Scientist: A helix tryptophan sits amid this site on a Mycobacterium TPM domain-containing protein.

The target sequence is MLSPDERREVERALAALRDGRGIRLWVVYVKDFGGLKPFRWAEDTMRANGFGETDAILAVATEDRTFSFRVPGAAINGTGIDVETIRRDGIGPAVARREWPRAAIAAARGLNMTPG

The starting minibinder is MLSEEEAKKRVKKAIEKIKKEFKIKEIRFIEIQKVGDDTYFELAFVRLKKNNSPSGILQIKIRENKKGKYSMKFTLYELDKNGVFYEIGEKIEE

Here is the predicted structure of the unmutated complex.
């Protein structure tokens, strides 16, 4: 999983996102999604925890090297943030290479960008 | 072939022991799905006794072994103060 130093890096990125944009990003590392599709697992998790309009989730299945990154539209409305770009250029490569802390940092920093 | 009803029944029989071992105060079962001919996966959210709000994920894999015997793997993940879930326990029951 994550080393103590890696945990602190992720925690700092998550805190910066909360402070900068008011978004609470949930990061979940599980071994696998139990056979559920990643998007289904993430949607069920969000619904069960009563996610608000500024709550996002990055769910990563470390043994399968799959993920789901779900961001409510209301959380980024009017910001110009492109969630697909974050997934494709940041999270996906990190997950594929089993760089777990970088996946979370890419998600958090991507959501905390100031486009223009 | 393991049915959804039988899978739920097996989980229900084990759950009080699991709650004690993982120090879970409350379990909210979310979804159960067949993931193999003899295997079910169940997702639940939990509140740990040390926390005042829901703070954990419990994943349950229920399998009928080749002898008609059942086993269950319970994996507990806990939410830390920063919103990151980490595995903190695993237990196999039959």
């Amino acid at each position: 999983m994550l080393s103590p130093d890696e945990r602190r890096e992720v925690e700092r990125a998550l805190a910066a996102l909360r402070d900068g944009r008011g978004i609470r990003l949930w990061v979940v590392y599980v071994k696998d999604f139990g056979g559920l599709k990643p998007f289904r697992w993430a949607e069920d998790t969000m619904r069960a925890n009563g996610f608000g309009e500024t709550d996002a989730i990055l769910a990563v299945a470390t043994e399968d090297r799959t993920f789901s990154f779900r961001v409510p539209g209301a959380a980024i409305n009017g910001t110009g943030i492109d969630v697909e770009t974050i997934r494709r250029d940041g999270i996906g490569p990190a997950v594929a290479r089993r760089e777990w802390p970088r996946a979370a940092i890419a998600a958090a920093r991507g959501l905390n960008m100031t486009p223009g | 072939m393991l049915s959804e009803e039988e899978a739920k029944k097996r989980v229900k029989k084990a759950i009080e022991k699991i709650k004690k071992e993982f120090k879970i105060k409350e379990i909210r079962f979310i979804e159960i799905q067949k993931v193999g001919d003899d295997t079910y996966f169940e997702l639940a959210f939990v509140r740990l006794k040390k926390n005042n709000s829901p703070s954990g994920i419990l994943q349950i894999k229920i399998r009928e072994n080749k002898k008609g015997k059942y086993s269950m793997k319970f994996t507990l993940y806990e939410l830390d103060k920063n919103g990151v879930f980490y595995e903190i326990g695993e237990k196999i029951e039959e």

Colleague: That tryptophan is the target's W41. None of these binders has been made or assayed, so structures and outcomes alike are predictions. Each trial is compared with the reference, the best design so far.

Scientist: Binder I30, on the first strand, rests against target A48. How does affinity compare with I30R?

Colleague: Predicted affinity is comparable. Arginine still touches A48 but approaches the target's like-charged R47, and binder R28 loses its hydrogen bond. The start remains the reference.

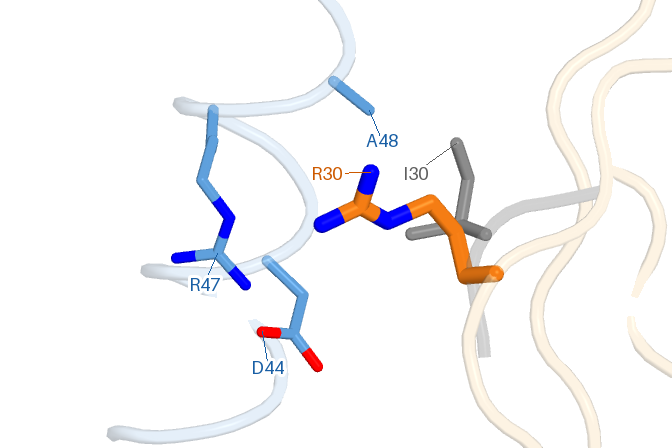
I30R near target D44, R47 and A48, with the old side chain gray, the new one orange and target residues blue. The close-ups each come from a single predicted structure, whose polar contacts are dashed; some don't hold up in repeat predictions, and the text doesn't count them.

Scientist: Binder F41, on the second strand, contacts target F33, G34, L36 and W41. Does binding rise after F41L?

Colleague: No, predicted binding falls. No reliable pose emerges, but leucine may be too small for this largely nonpolar patch.

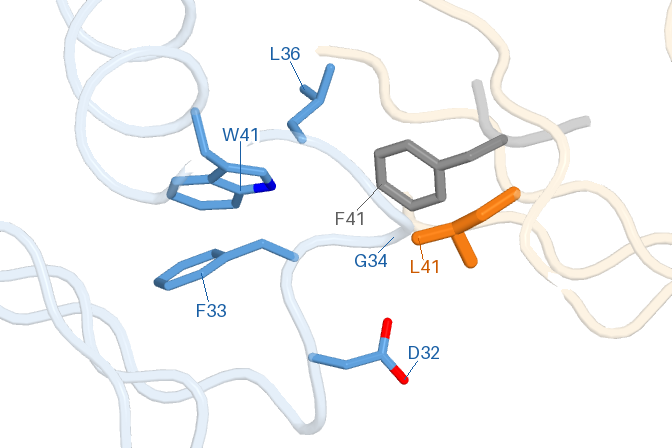
F41L near target F33, G34, L36 and W41.

Scientist: Binder R28 hydrogen-bonds to the backbone of target A48. Does R28K lose affinity?

Colleague: No, predicted affinity is preserved. Lysine only grazes A48, so that bond seems dispensable.

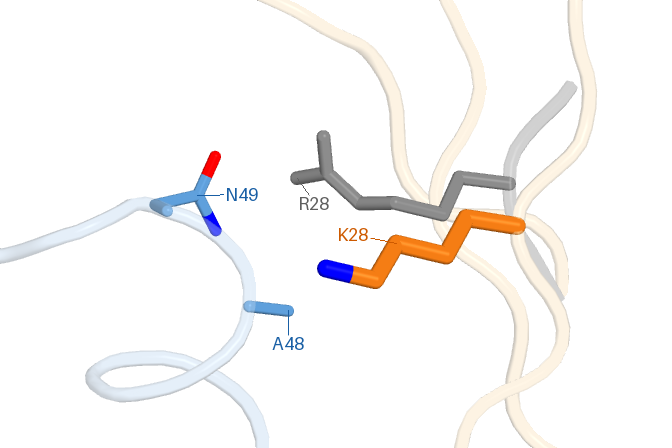
R28K beside target A48 and N49.

Scientist: Binder F45 lies against the target's helical T45 and A48. Does F45W hold on more tightly?

Colleague: Seemingly not; its modelled grip stays similar. Tryptophan trades that packing for a hydrogen bond to target N49, perhaps an even exchange.

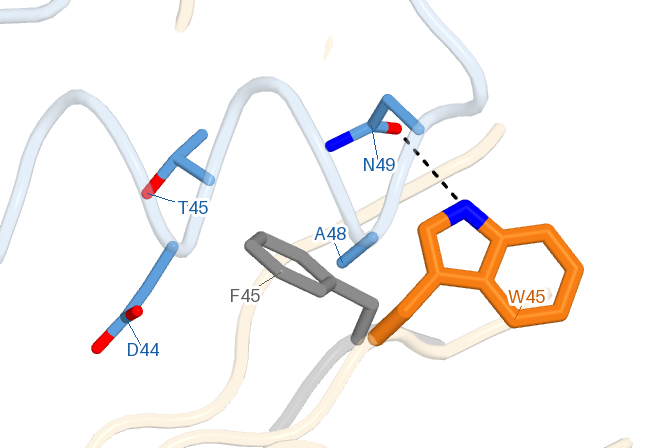
F45W near target T45, A48 and N49.

Scientist: Take F45Y with Y86F, where the binder's loop tyrosine touches target R7 and Y29. Improvement or liability?

Colleague: Neither; the pair is predicted to be neutral. Y45 hydrogen-bonds to target N49, and F86 meets target M1 and R7. Their separate effects are unresolved.

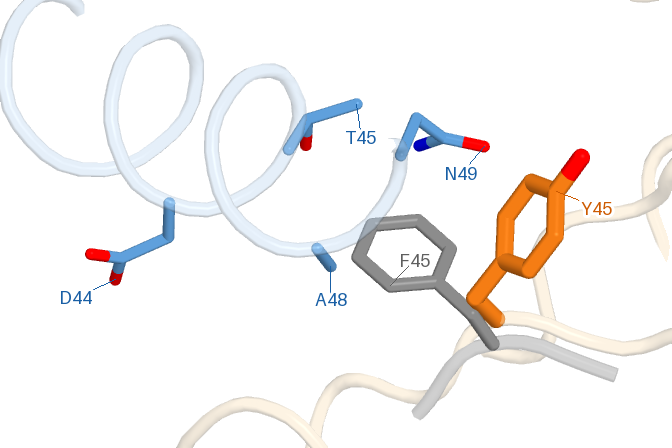
F45Y near target T45, A48 and N49.

Scientist: Binder E31, on the first strand, forms a salt bridge with target R40 but sits near the like-charged D44. How does E31R compare?

Colleague: Predicted affinity is far higher, making this the new reference. Arginine forms a salt bridge with D44 and lies along target L36, R40 and D44. That pairing and packing probably outweigh repulsion from R40.

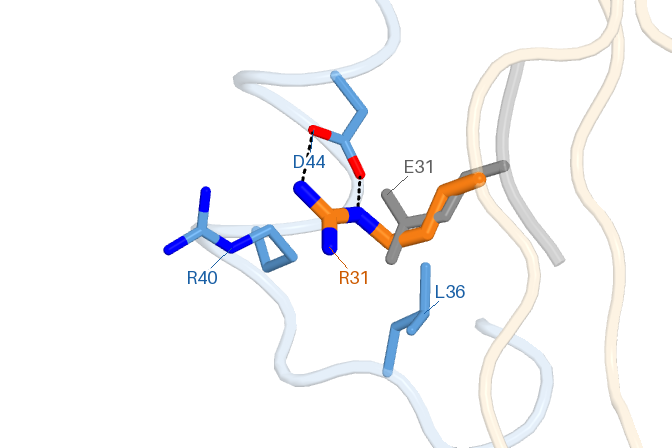
E31R beside target L36, R40 and D44.

Scientist: Does binding rise when R31T replaces that arginine and its bridge to target D44?

Colleague: No, it is predicted to fall. Short, uncharged threonine scarcely reaches target L36, R40 or D44.

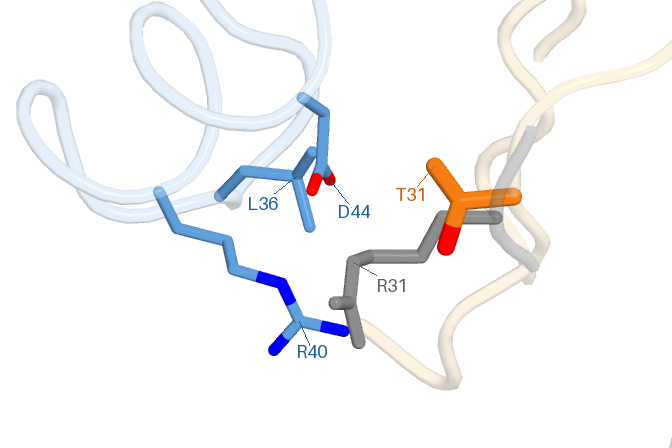
R31T beside target L36, R40 and D44.

Scientist: Back to binder F41, against target F33, G34, L36 and W41. Does F41I lose affinity?

Colleague: Yes, predicted affinity drops sharply. Isoleucine keeps only G34 and L36. Together with the leucine result, this suggests the patch needs a broad ring to reach its aromatic residues.

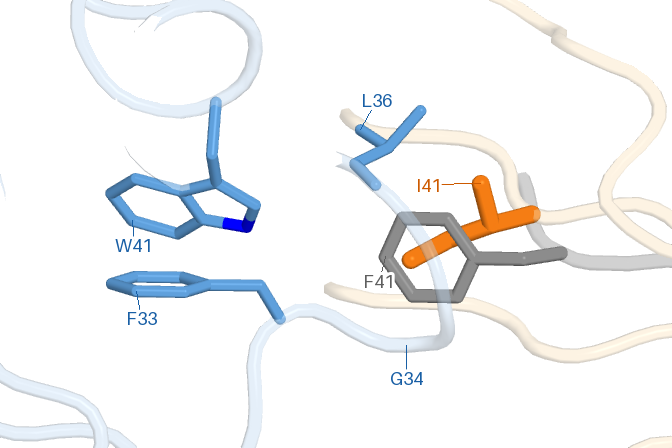
F41I near target F33, G34, L36 and W41.

Scientist: Binder R31 spans target L36, R40 and D44. Does R31Y hold on more tightly?

Colleague: Seemingly not; its modelled grip loosens greatly. Tyrosine touches L36 and D44 but makes no salt bridge, so bulk apparently cannot replace charge.

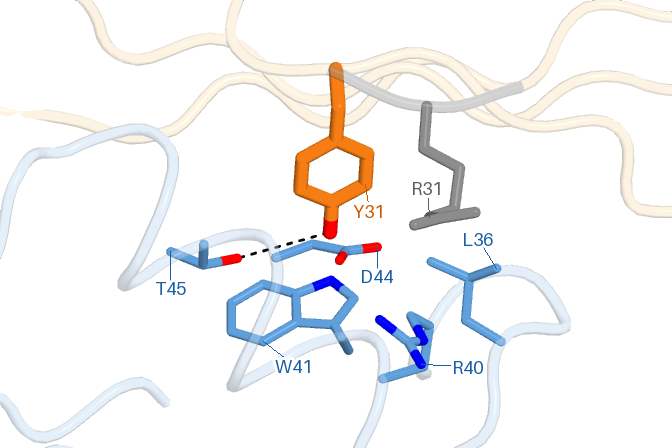
R31Y near target L36, R40 and D44.

Scientist: Binder R28 contacts target A48, and binder V35 touches target G35. Does R28S with V35P help or hurt?

Colleague: The pair is a large predicted liability, with no dependable pose. Proline could distort the first strand, though either mutation might be responsible.

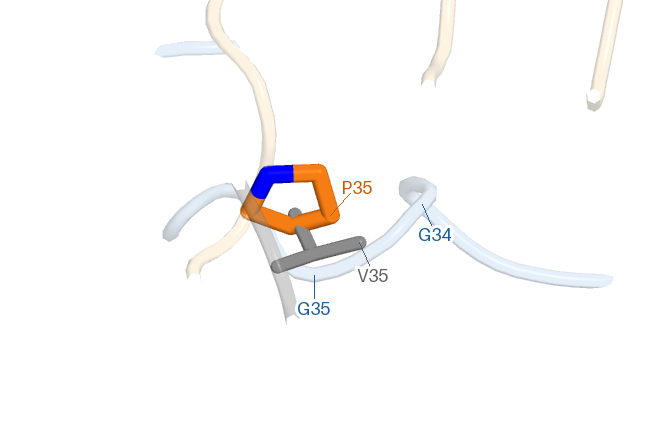
V35P beside target G34 and G35.

Scientist: In a binder loop, K81 has no lasting target contact, while N82 hydrogen-bonds to target E11. How does K81P with N82R compare?

Colleague: Predicted affinity is higher, and both mutations join the reference. P81 settles against target W26, while R82 only brushes target E11, L14 and R18. Proline may add packing and stiffen the loop, but neither mutation is isolated.

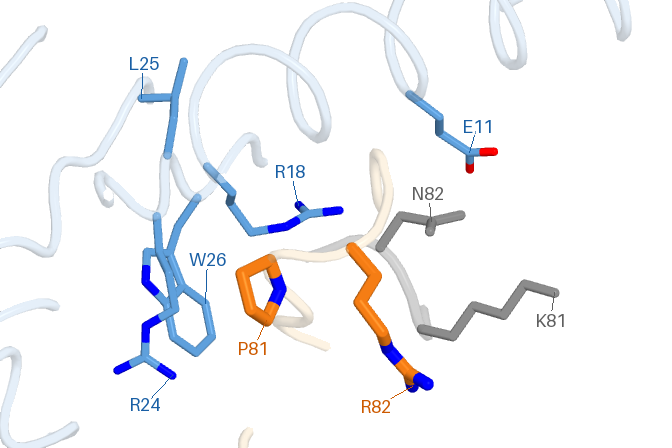
K81P and N82R near target E11, R18, R24 and W26.

Scientist: Binder R31 still pairs with target D44. Does binding rise after R31I?

Colleague: No, predicted binding falls steeply. Isoleucine makes only glancing contact with target R40 and D44, and probably lacks both the reach and the charge.

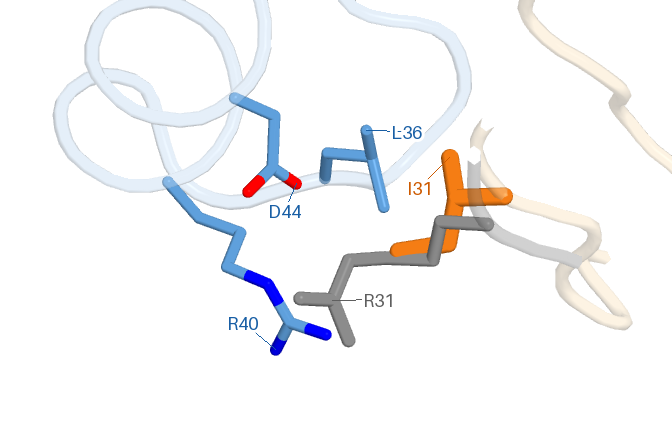
R31I beside target L36, R40 and D44.

Scientist: Binder I30 now touches target D44 and A48, and binder F45 touches A48 and N49. Does I30S with F45K lose affinity?

Colleague: Yes, the predicted loss is large. Serine has no stable contact and lysine hardly meets the helix. Lost nonpolar cover around A48 may explain it, despite new hydrogen bonds elsewhere.

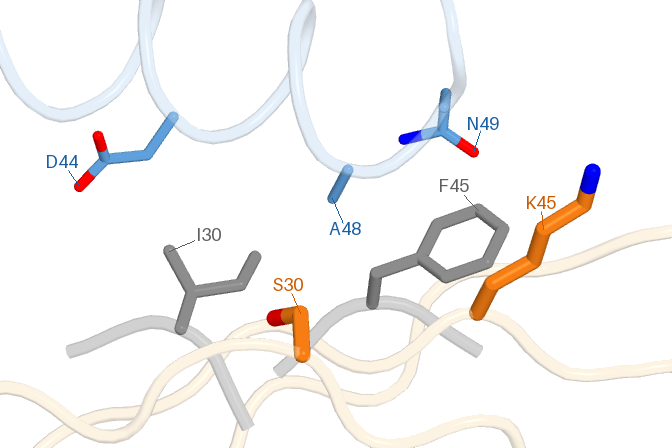
I30S and F45K near target D44, A48 and N49.

Scientist: Binder L79, on the fourth strand, leans on target W26, while binder R31 bridges to D44. Does R31L with L79P hold on more tightly?

Colleague: Seemingly not; its modelled grip is far weaker, and its pose is uncertain. Leucine cannot form the salt bridge and proline may disrupt the strand, so both are suspects.

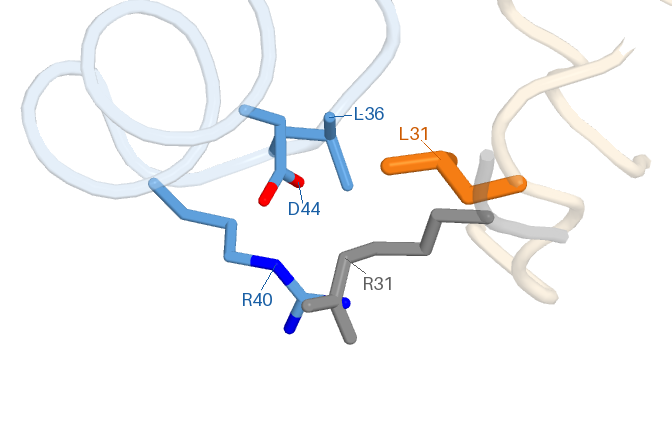
R31L near target L36, R40 and D44.

Scientist: Binder V84 nestles against target V10, V27 and Y29. Does V84L, with R31E in place of the arginine at target D44, help or hurt?

Colleague: Together they are a large predicted liability. L84 touches target R7, V10, E11 and V27, while E31 again faces the like-charged D44. The earlier glutamate comparison implicates R31E, leaving leucine's effect unknown.

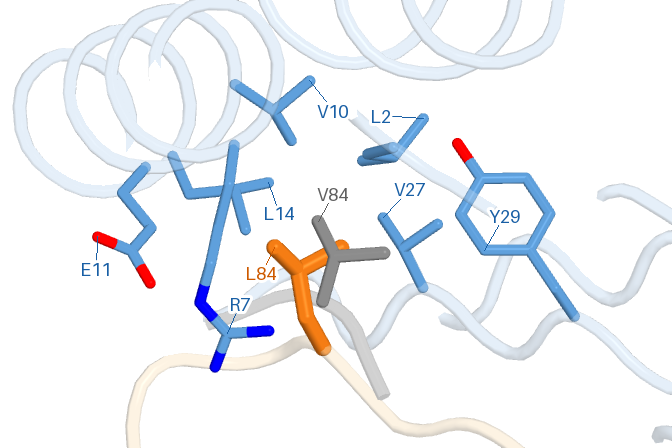
V84L near target R7, V10, E11, V27 and Y29.

Scientist: Binder Y86 now touches target M1 and L2. How does Y86F alone compare?

Colleague: Predicted affinity is higher, so this becomes the reference. Phenylalanine keeps both contacts and adds target Y29. Dropping the hydroxyl may suit these nonpolar neighbors. The earlier neutral pairing included F45Y and had a different reference.

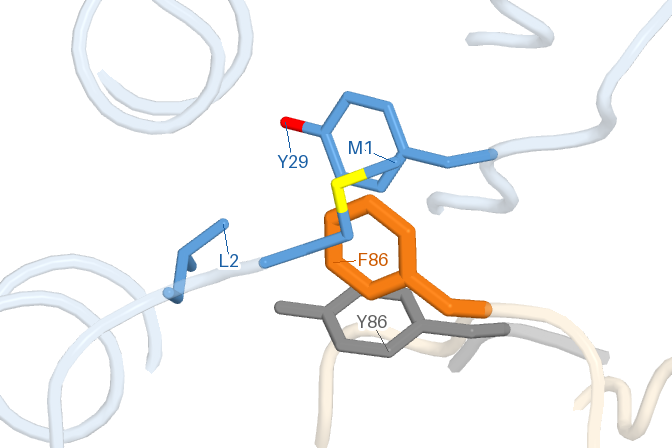
Y86F beside target M1, L2 and Y29.

Scientist: Binder F85 makes a backbone hydrogen bond with target Y29. Does binding rise after F85M?

Colleague: No, predicted binding falls. Methionine keeps that bond, adds another with target V27 and touches V28, but binder Y77, L79 and P81 each lose a contact. The ring may support their packing.

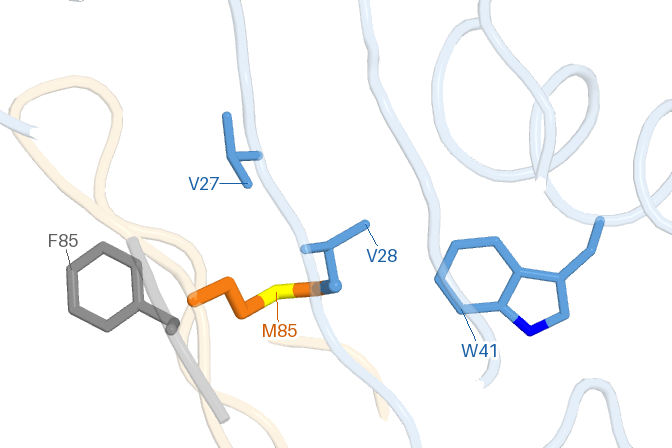
F85M near target V27, V28 and W41.

Scientist: Binder F29, on the first strand, has no consistent target contact. Does F29K lose affinity?

Colleague: Yes, predicted affinity drops sharply. Lysine makes no lasting contact either, so direct contacts don't explain it. The phenylalanine may support the binder's own fold.

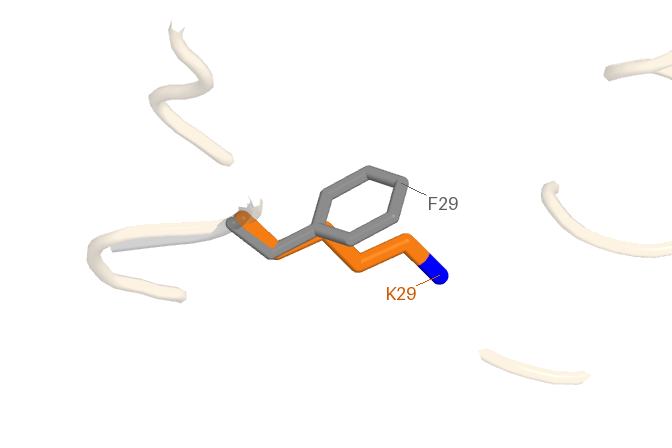
F29K, with no target residue close enough to be drawn.

Scientist: Which design is best overall?

Colleague: The one carrying E31R, K81P, N82R and Y86F, predicted to bind far better than the start.

Its sequence is MLSEEEAKKRVKKAIEKIKKEFKIKEIRFIRIQKVGDDTYFELAFVRLKKNNSPSGILQIKIRENKKGKYSMKFTLYELDPRGVFFEIGEKIEE

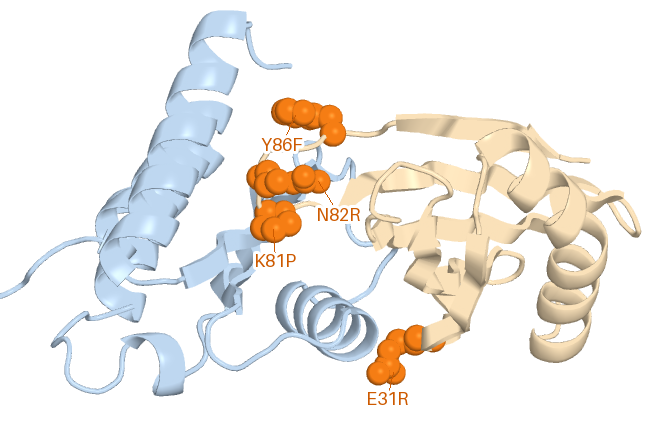
The final complex, with the target pale blue, the binder pale orange and side chains that differ from the start as orange spheres.

Scientist: What does this target want from a binder?

Colleague: The predictions favor arginine at binder position 31, pairing with target D44, and phenylalanine at 41, covering the loop around target F33 and L36. Binder L43 and I57 cover target W41, though neither was varied. Near target A48, binder 45 accepts different aromatic rings, 30 takes isoleucine or arginine, and 28 takes arginine or lysine.

Along the target strand from W26 to Y29, they favor a binder loop with P81 and R82 together and phenylalanines at 85 and 86. They argue against acidic or uncharged residues at binder 31, smaller aliphatic side chains at 41, serine at 30 combined with lysine at 45, and lysine at 29. Prolines in the binder's strands also look risky, though they appear only in paired mutations.